Minibinder mutations against a bacterial YCII-related domain-containing protein

Target sequence: MRFMMIVRATEDSEAGVLPSAEQLDAMMRYNMELARAGVLLAADGLHPSSGAIRISYPEPGGKAKITDGPFTEAKELIAGYTLIEVKTREEAIEWAKRMPDPHGFGAGQIELRQVFEPTDLTQDPQAQAKQYEMREHIQRQNP

Starting binder, 81 residues: MSRFSEIVEEMTNKDLSEEERVDTGYEFGEEAFSTNDREEIRELLKILRKLMKKFKKELGKDSSIYRLLRYIFLQLRRRLR

Co-folded model of the target and the binder:
């Protein structure tokens, strides 16, 4: 089972306030524990939305619309992510509860979301096999 | 013999269990993240790249040791930027 721990943005992180050295060290140590347990697939922070774009599709089959950041409602924005692979949902919850405050301001919020597997998306065995083949191909491309 | 050389020798000991090998990898990371000298960090990245290739081939990309060393490698490489 794969889960994404999504770190929500705050007004401070959107304004470009960086984590302290102590907070970065705490997050690094937490990620080391995830990696030591063999569950860490990927983790990184994201820049504020001031450098972001949104691409929307207002008409079916029509032209995409581009909207430049910054975006409002900081709590609805993403400041980072951690992708894990665990045996149970309960394991994912326990890992999420152990994450230190990712912003260090006491205003942080983490959202835990389960990632789709090919078997969740379709019942067609050929479509499932294509999805697994693509996943393996991407893995062979990465060192 | 440096600490890193001793840790690498233990980590590559074929008689270790997976858990024991991962514990040596964790020790490597703890020592590496205490290192601030840029030339030493470059040498550690070379060592890590060799270890990652070895364990990826022998144990696969999903092995705990490979995933751990890859995380350490990526974090150290960011320190040179």
């Amino acid at each position: 089972m794969r889960f994404m721990m999504i770190v929500r943005a705050t007004e401070d992180s959107e304004a470009g306030v960086l984590p302290s050295a102590e907070q970065l060290d705490a997050m690094m140590r937490y990620n080391m524990e995830l990696a030591r347990a063999g569950v860490l697939l990927a983790a990184d922070g994201l820049h504020p939305s001031s450098g972001a774009i949104r691409i929307s599709y207002p008409e079916p089959g029509g032209k995409a619309k581009i909207t430049d950041g910054p975006f409002t409602e900081a709590k609805e924005l993403i400041a980072g992510y951690t992708l894990i692979e665990v045996k149970t949902r309960e394991e994912a919850i326990e890992w999420a509860k152990r994450m230190p405050d990712p912003h260090g301001f006491g205003a942080g919020q983490i959202e835990l979301r389960q990632v789709f597997e090919p078997t969740d998306l379709t019942q067609d065995p050929q479509a499932q096999a294509k999805q697994y083949e693509m996943r393996e191909h991407i893995q062979r491309q990465n060192p | 013999m440096s600490r890193f050389s001793e840790i690498v020798e233990e980590m590559t000991n074929k008689d270790l269990s997976e858990e024991e090998r991962v514990d040596t990898g964790y020790e490597f990371g703890e020592e590496a993240f205490s290192t601030n000298d840029r030339e030493e960090i470059r040498e550690l990245l070379k060592i890590l790249r060799k270890l990652m290739k070895k364990f990826k081939k022998e144990l696969g990309k999903d092995s705990s040791i490979y995933r751990l060393l890859r995380y350490i490698f990526l974090q150290l490489r960011r320190r040179l930027r």

The site centered on a target helix bearing Met28, Arg29, Asn31, Met32, Glu33, Ala35 and Arg36. It extended through the loop at Gly38 to Leu40, strand residues including Asp44 and Glu85, and the C-terminal stretch from Gln139 to Pro143. All structures and effects were computed by comparing predicted complexes, and none was measured.

At the start, the binder's second and fourth helices enclosed target Met32 with Tyr26, Phe33, Leu68, Tyr71 and Ile72. Binder Asp23, Arg67 and Arg78 formed salt bridges with target Arg36, Glu85 and Asp44, respectively. Each round mutated the incumbent, the best design up to that point.

Round 1 combined Y26K, F33M and K61R, and was predicted to be very damaging. No reliable binding mode emerged. Binder Tyr26 had lain against target Met32 and Arg36 and hydrogen-bonded to Glu33, while binder Phe33 covered Met28 and Met32. Trading both rings for flexible chains probably undid that cover. Binder Lys61 had rested apart from them, on target Gln139.

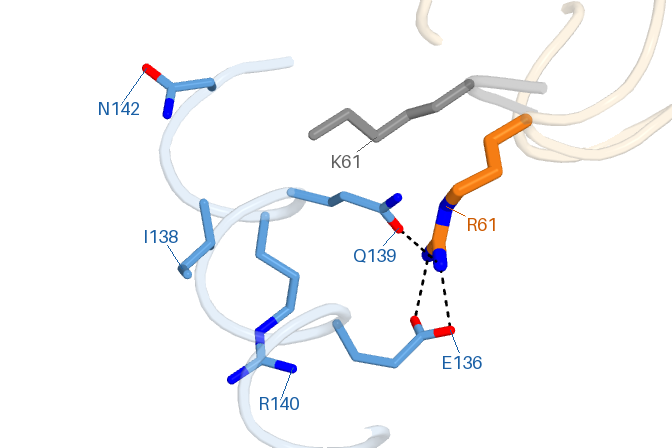
K61R near target Gln139, Arg140 and Asn142, with the old side chain gray, the new one orange and target residues blue. Throughout, dashed lines are the polar contacts of just the one model drawn; only those that persist from model to model count as bonds in the text.

Round 2, with V22E, F33L, S64H and Y66R, was predicted to bind far more weakly. The model could not place it with confidence. Binder Val22 had leaned on target Arg36, Ser64 had grazed Ala35 to Gly38, and Tyr66 had skimmed Pro143. Leucine may have covered the methionines less well than Phe33, or histidine may have been too large at position 64.

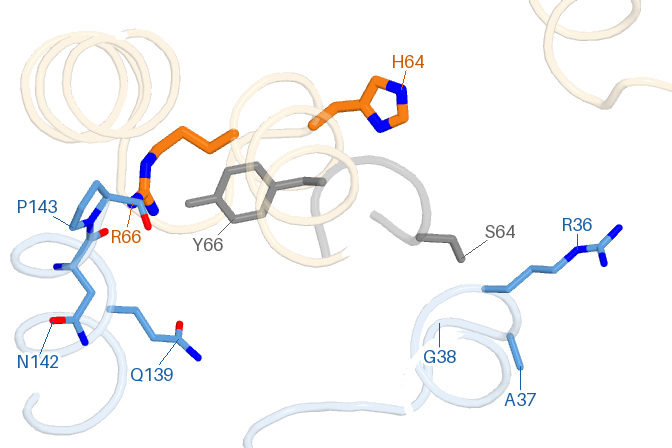
S64H and Y66R laid onto the incumbent's pose, near target Arg36, Gly38 and Pro143.

In round 3, Y26W, G29K, F33Y and K61L were predicted to be very harmful, leaving no dependable pose. Binder Gly29 had sat just beside target Met32, between Tyr26 and Phe33. Enlarging all three could have crowded the methionine, and Leu61 also removed a polar group near target Gln139.

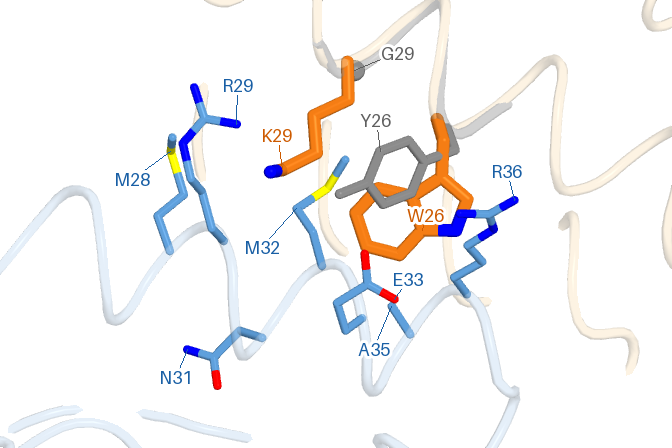
Y26W and G29K laid onto the incumbent's pose, beside target Arg29, Met32 and Arg36.

Round 4 brought K56H, Y71F and R78G, which were predicted to be harmless but no improvement, so the starting design stayed. Binder Phe71 kept the tyrosine's contacts with target Asn31, Met32, Ala35 and Leu40 and also reached Met28, suggesting that the ring mattered more than the hydroxyl. Gly78 gave up the salt bridge to target Asp44, and His56 lost a faint contact with Asn142. Those links were either dispensable or compensated.

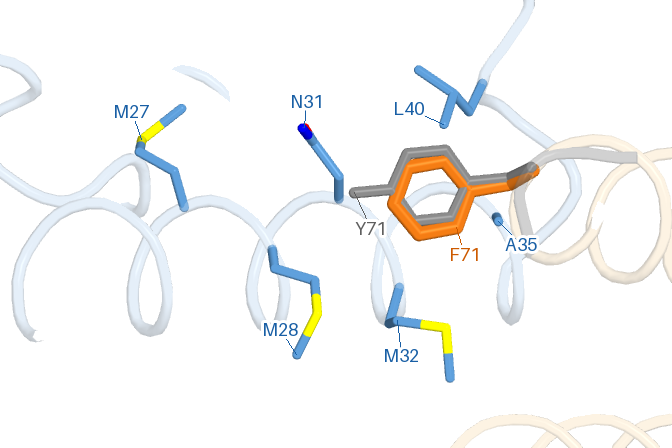
Y71F among target Met28, Asn31, Met32, Ala35 and Leu40.

The round 5 variant, V22G, K61R and S64G, was predicted to bind more tightly and became the incumbent. Binder Arg61 hydrogen-bonded to the backbone of target Gln139, where lysine had only rested against the residue. Gly22 and Gly64 made just glancing contact around target Arg36 and may have let the helices settle closer. Binder Tyr26 now reached target Arg29 and Gln75 reached Met28, although Arg67 lost its salt bridge to Glu85. The gain also suggested that K61R had not been the problem in round 1.

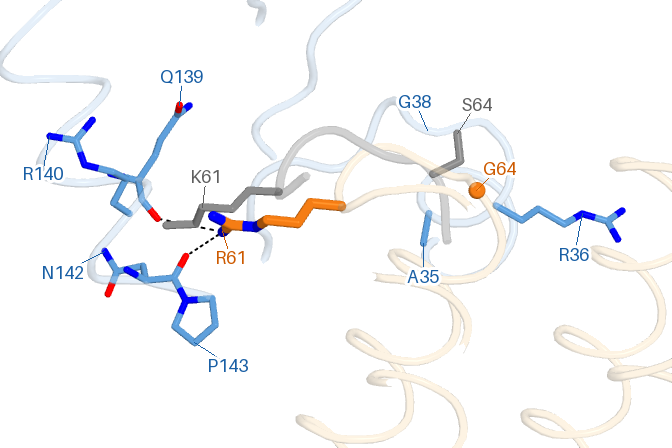
K61R and S64G with target Ala35, Arg36, Gly38 and Gln139.

Weaker binding was predicted for round 6, which made E30Q, R61W and L68F. Binder Gln30 lost the glutamate's salt bridge to target Arg29. Trp61 spread over target Glu136, Gln139 and Arg140 but dropped the backbone hydrogen bond, and Phe68 met the same Met32, Ala35 and Arg36 as leucine had. Binder Met52 and Lys56 gained contacts with the target's tail, while Arg70 lost its hydrogen bond to Pro143. The added packing apparently did not repay the lost polar links.

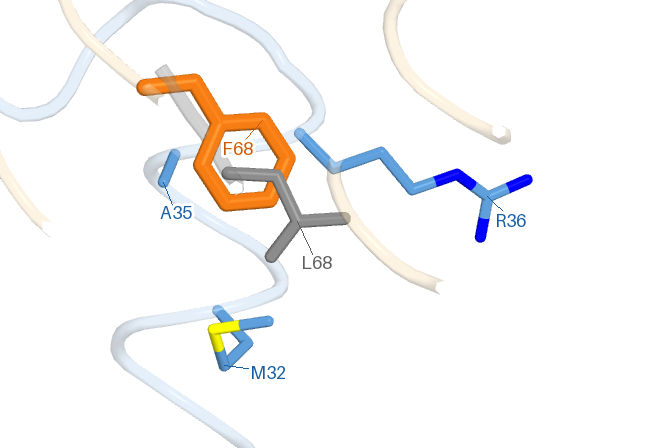
L68F against target Met32, Ala35 and Arg36.

Y66L, R67I and R79Y, in round 7, were predicted to be severely damaging. The complex had no convincing arrangement. Binder Tyr66 and Arg79 had only brushed target Pro143 and Met28, but Arg67 had hydrogen-bonded to the backbone of Gly38. An isoleucine side chain cannot make that bond, so R67I was the likeliest cause.

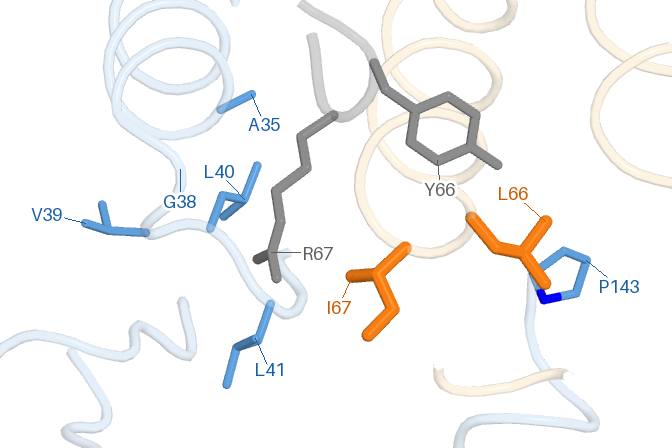
R67I and Y66L laid onto the incumbent's pose, near target Gly38, Leu40 and Pro143.

Round 8 tried D23T, F33Y, Y71H and Q75L, and much weaker binding was predicted. With the pose uncertain, only the old contacts offered clues. Thr23 removed the binder's charged partner for target Arg36. Tyr33 and His71 made two rings beside target Met32 more polar, and Tyr71 had by then also been hydrogen-bonding to Asn31. Leu75 altered a contact with target Met28.

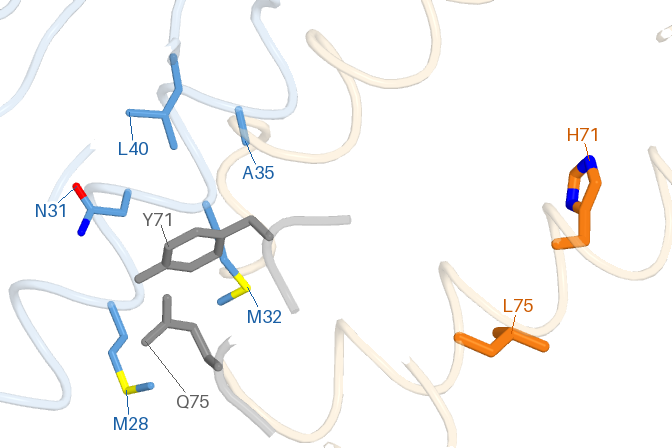
Y71H and Q75L laid onto the incumbent's pose, by target Met28, Asn31, Met32 and Leu40.

Round 9 introduced K56R, D62K and R78K, a set predicted to be advantageous, and it was carried forward. Binder Lys78 preserved the salt bridge to target Asp44, and Arg56 had no lasting contact. Lys62 came just within reach of target Gly38 and Glu85, where a positive charge plausibly suited the glutamate better than aspartate had. Binder Arg67 gained contact with target Ala35, while Tyr26 left Arg29 and Gln75 left Met28.

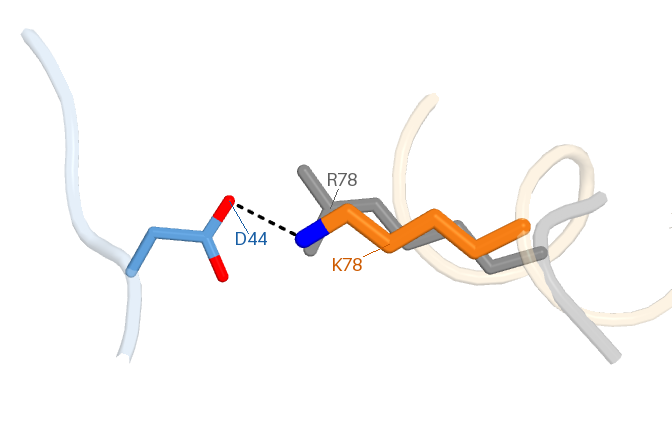
R78K beside target Asp44.

For round 10, G22P, G64Y and Y71I were predicted to do great harm, and no trustworthy pose was found. Proline can distort a helix, and tyrosine at binder position 64 probably lacked room beside target Ala35, Arg36 and Gly38. Ile71 removed both the ring lying on target Met32 and Leu40 and the hydrogen bond to Asn31.

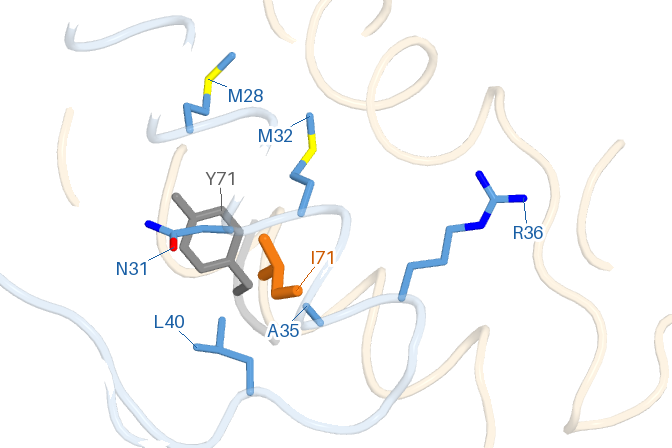
Y71I laid onto the incumbent's pose, among target Asn31, Met32, Ala35 and Leu40.

Round 11 made E30W, G64Y, Y66A and R70W, and was predicted to bind far more weakly. Its placement on the target was unresolved. The tryptophans replaced binder Glu30, which had paired with target Arg29, and Arg70, which had hydrogen-bonded to the backbone of Pro143. Position 64 again received a bulky ring, while Ala66 gave up only a light touch on Pro143.

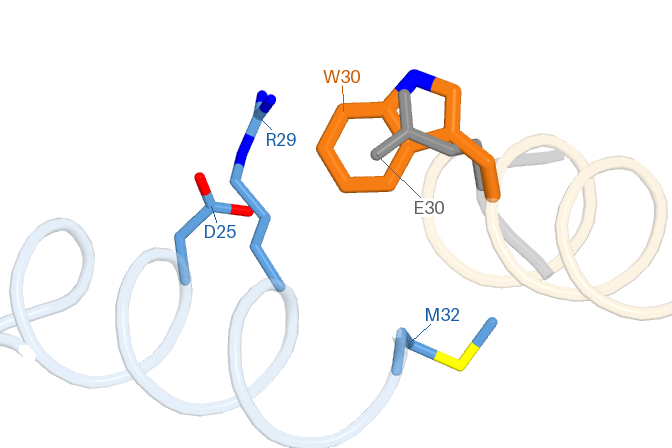
E30W near target Asp25, Arg29 and Met32.

In round 12, D23E, L68I and K78R were predicted to be harmful. Binder Glu23 kept the negative charge but lost the salt bridge to target Arg36, suggesting that side-chain length mattered there. Ile68 retained contact with target Met32, Ala35 and Arg36, Arg78 still paired with Asp44, and binder Tyr26 gained contact with Arg36. The lost bridge was the clearest explanation, although the branched isoleucine may also have fitted less well.

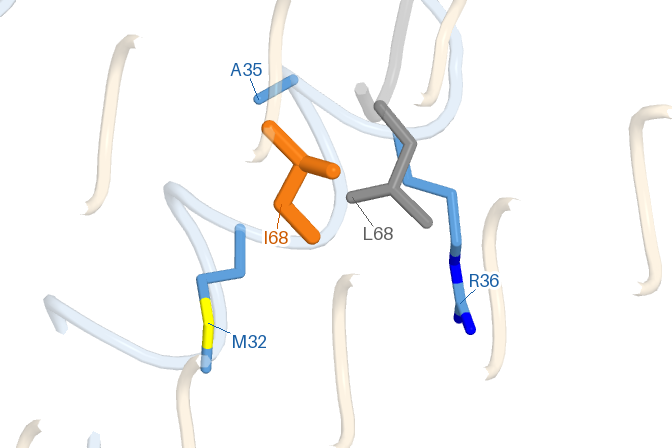
L68I against target Met32, Ala35 and Arg36.

E19R, K62Q and I72K followed in round 13 and were predicted to be highly damaging. No well-defined complex resulted. Lys72 put a charge where binder Ile72 had pressed on target Met32, which was probably costly. Arg19 placed a positive charge near target Arg36, to which the Glu19 backbone had hydrogen-bonded, and Gln62 removed one near Glu85.

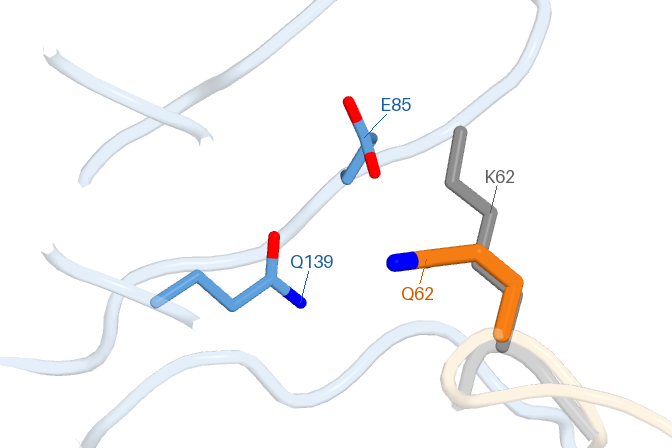
K62Q laid onto the incumbent's pose, near target Glu85 and Gln139.

Round 14 comprised T12K, T24A, E31L and S34A, which were predicted to be helpful and produced a new incumbent. None of these binder positions held a stable contact with the target before or after, and the only gain was Tyr26 returning to target Arg29. The contacts did not explain the result. All four new residues favor helices, so they may have steadied the binder's fold.

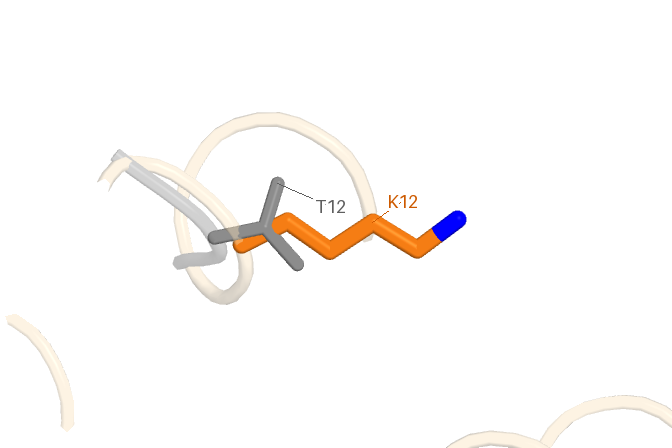
T12K on the binder, with no target residue close enough to be drawn.

Round 15, with D23W, G64E and Y71L, was predicted to bind much more weakly. The model settled on no credible pose. The mutations removed the binder's salt bridge to target Arg36, put a larger, charged residue beside Ala35 and Gly38, and took the aromatic ring away from Asn31, Met32 and Leu40. Each resembled a change in an earlier losing variant, and none was isolated.

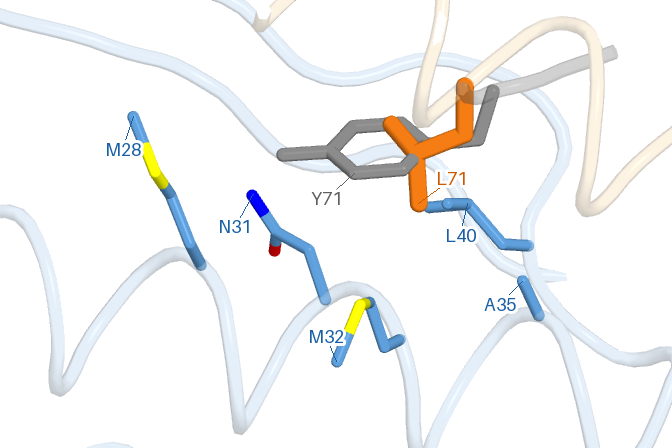
Y71L among target Asn31, Met32, Ala35 and Leu40.

In round 16, S2A, E9A, E19D and Y66A were predicted to be tolerated without benefit, and the incumbent stayed. Binder positions 2 and 9 had no steady contact with the target. Asp19 kept the hydrogen bond to target Arg36, as expected for a bond made by the backbone. Ala66 lost a hydrogen bond that Tyr66 had by then formed to the backbone of target Pro143, but binder Arg56 gained one there, perhaps in compensation. Binder Tyr26 slipped off target Glu33. Y66A therefore seemed an unlikely cause of the loss in round 11.

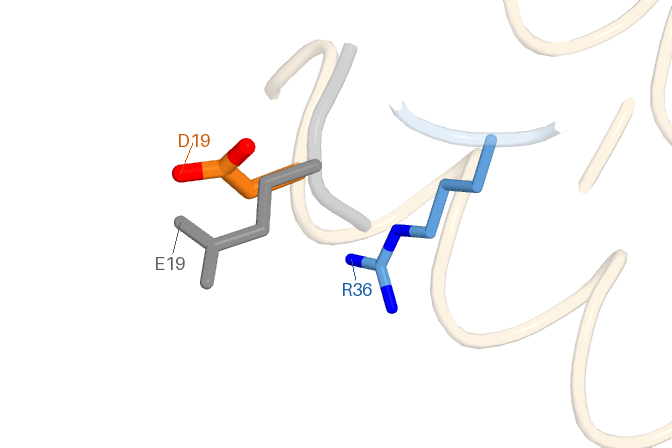
E19D beside target Arg36.

The best design overall was the round 14 incumbent, which carried V22G, K61R, S64G, K56R, D62K, R78K, T12K, T24A, E31L and S34A. It was predicted to bind far more tightly than the starting design, with a confidently modelled interface.

Final binder: MSRFSEIVEEMKNKDLSEEERGDAGYEFGELAFATNDREEIRELLKILRKLMKKFRKELGRKSGIYRLLRYIFLQLRKRLR

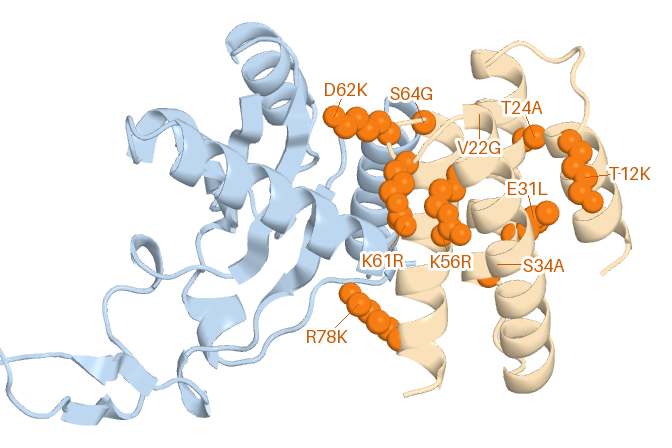
The whole final complex, with the target pale blue, the binder pale orange and the side chains that differ from the start as orange spheres.

Since mutations always came in groups, the preferences at single positions remained inferences. The predictions favored a hydrophobic enclosure for target Met32, built from binder Tyr26, Phe33, Leu68, Ile72 and an aromatic ring at 71, either tyrosine or phenylalanine. Around it, they favored binder Asp23 and Glu30 opposite target Arg36 and Arg29. Arginines at binder positions 61, 67 and 70 suited the target backbone at Gln139 and Asn142, at Gly38 and at Pro143, respectively. Glycines at 22 and 64, positive charge near target Glu85 and helix-favoring residues away from the interface accompanied the gains, while Tyr66 and the salt bridge from position 78 to target Asp44 looked negotiable.

The predictions argued against bulk at binder positions 29 and 64, charge within the Met32 enclosure, and replacing Phe33 or the six-membered ring at 71. They also disfavored exchanging the salt bridges to target Arg29 and Arg36, or the arginines' hydrogen bonds, for hydrophobic contact.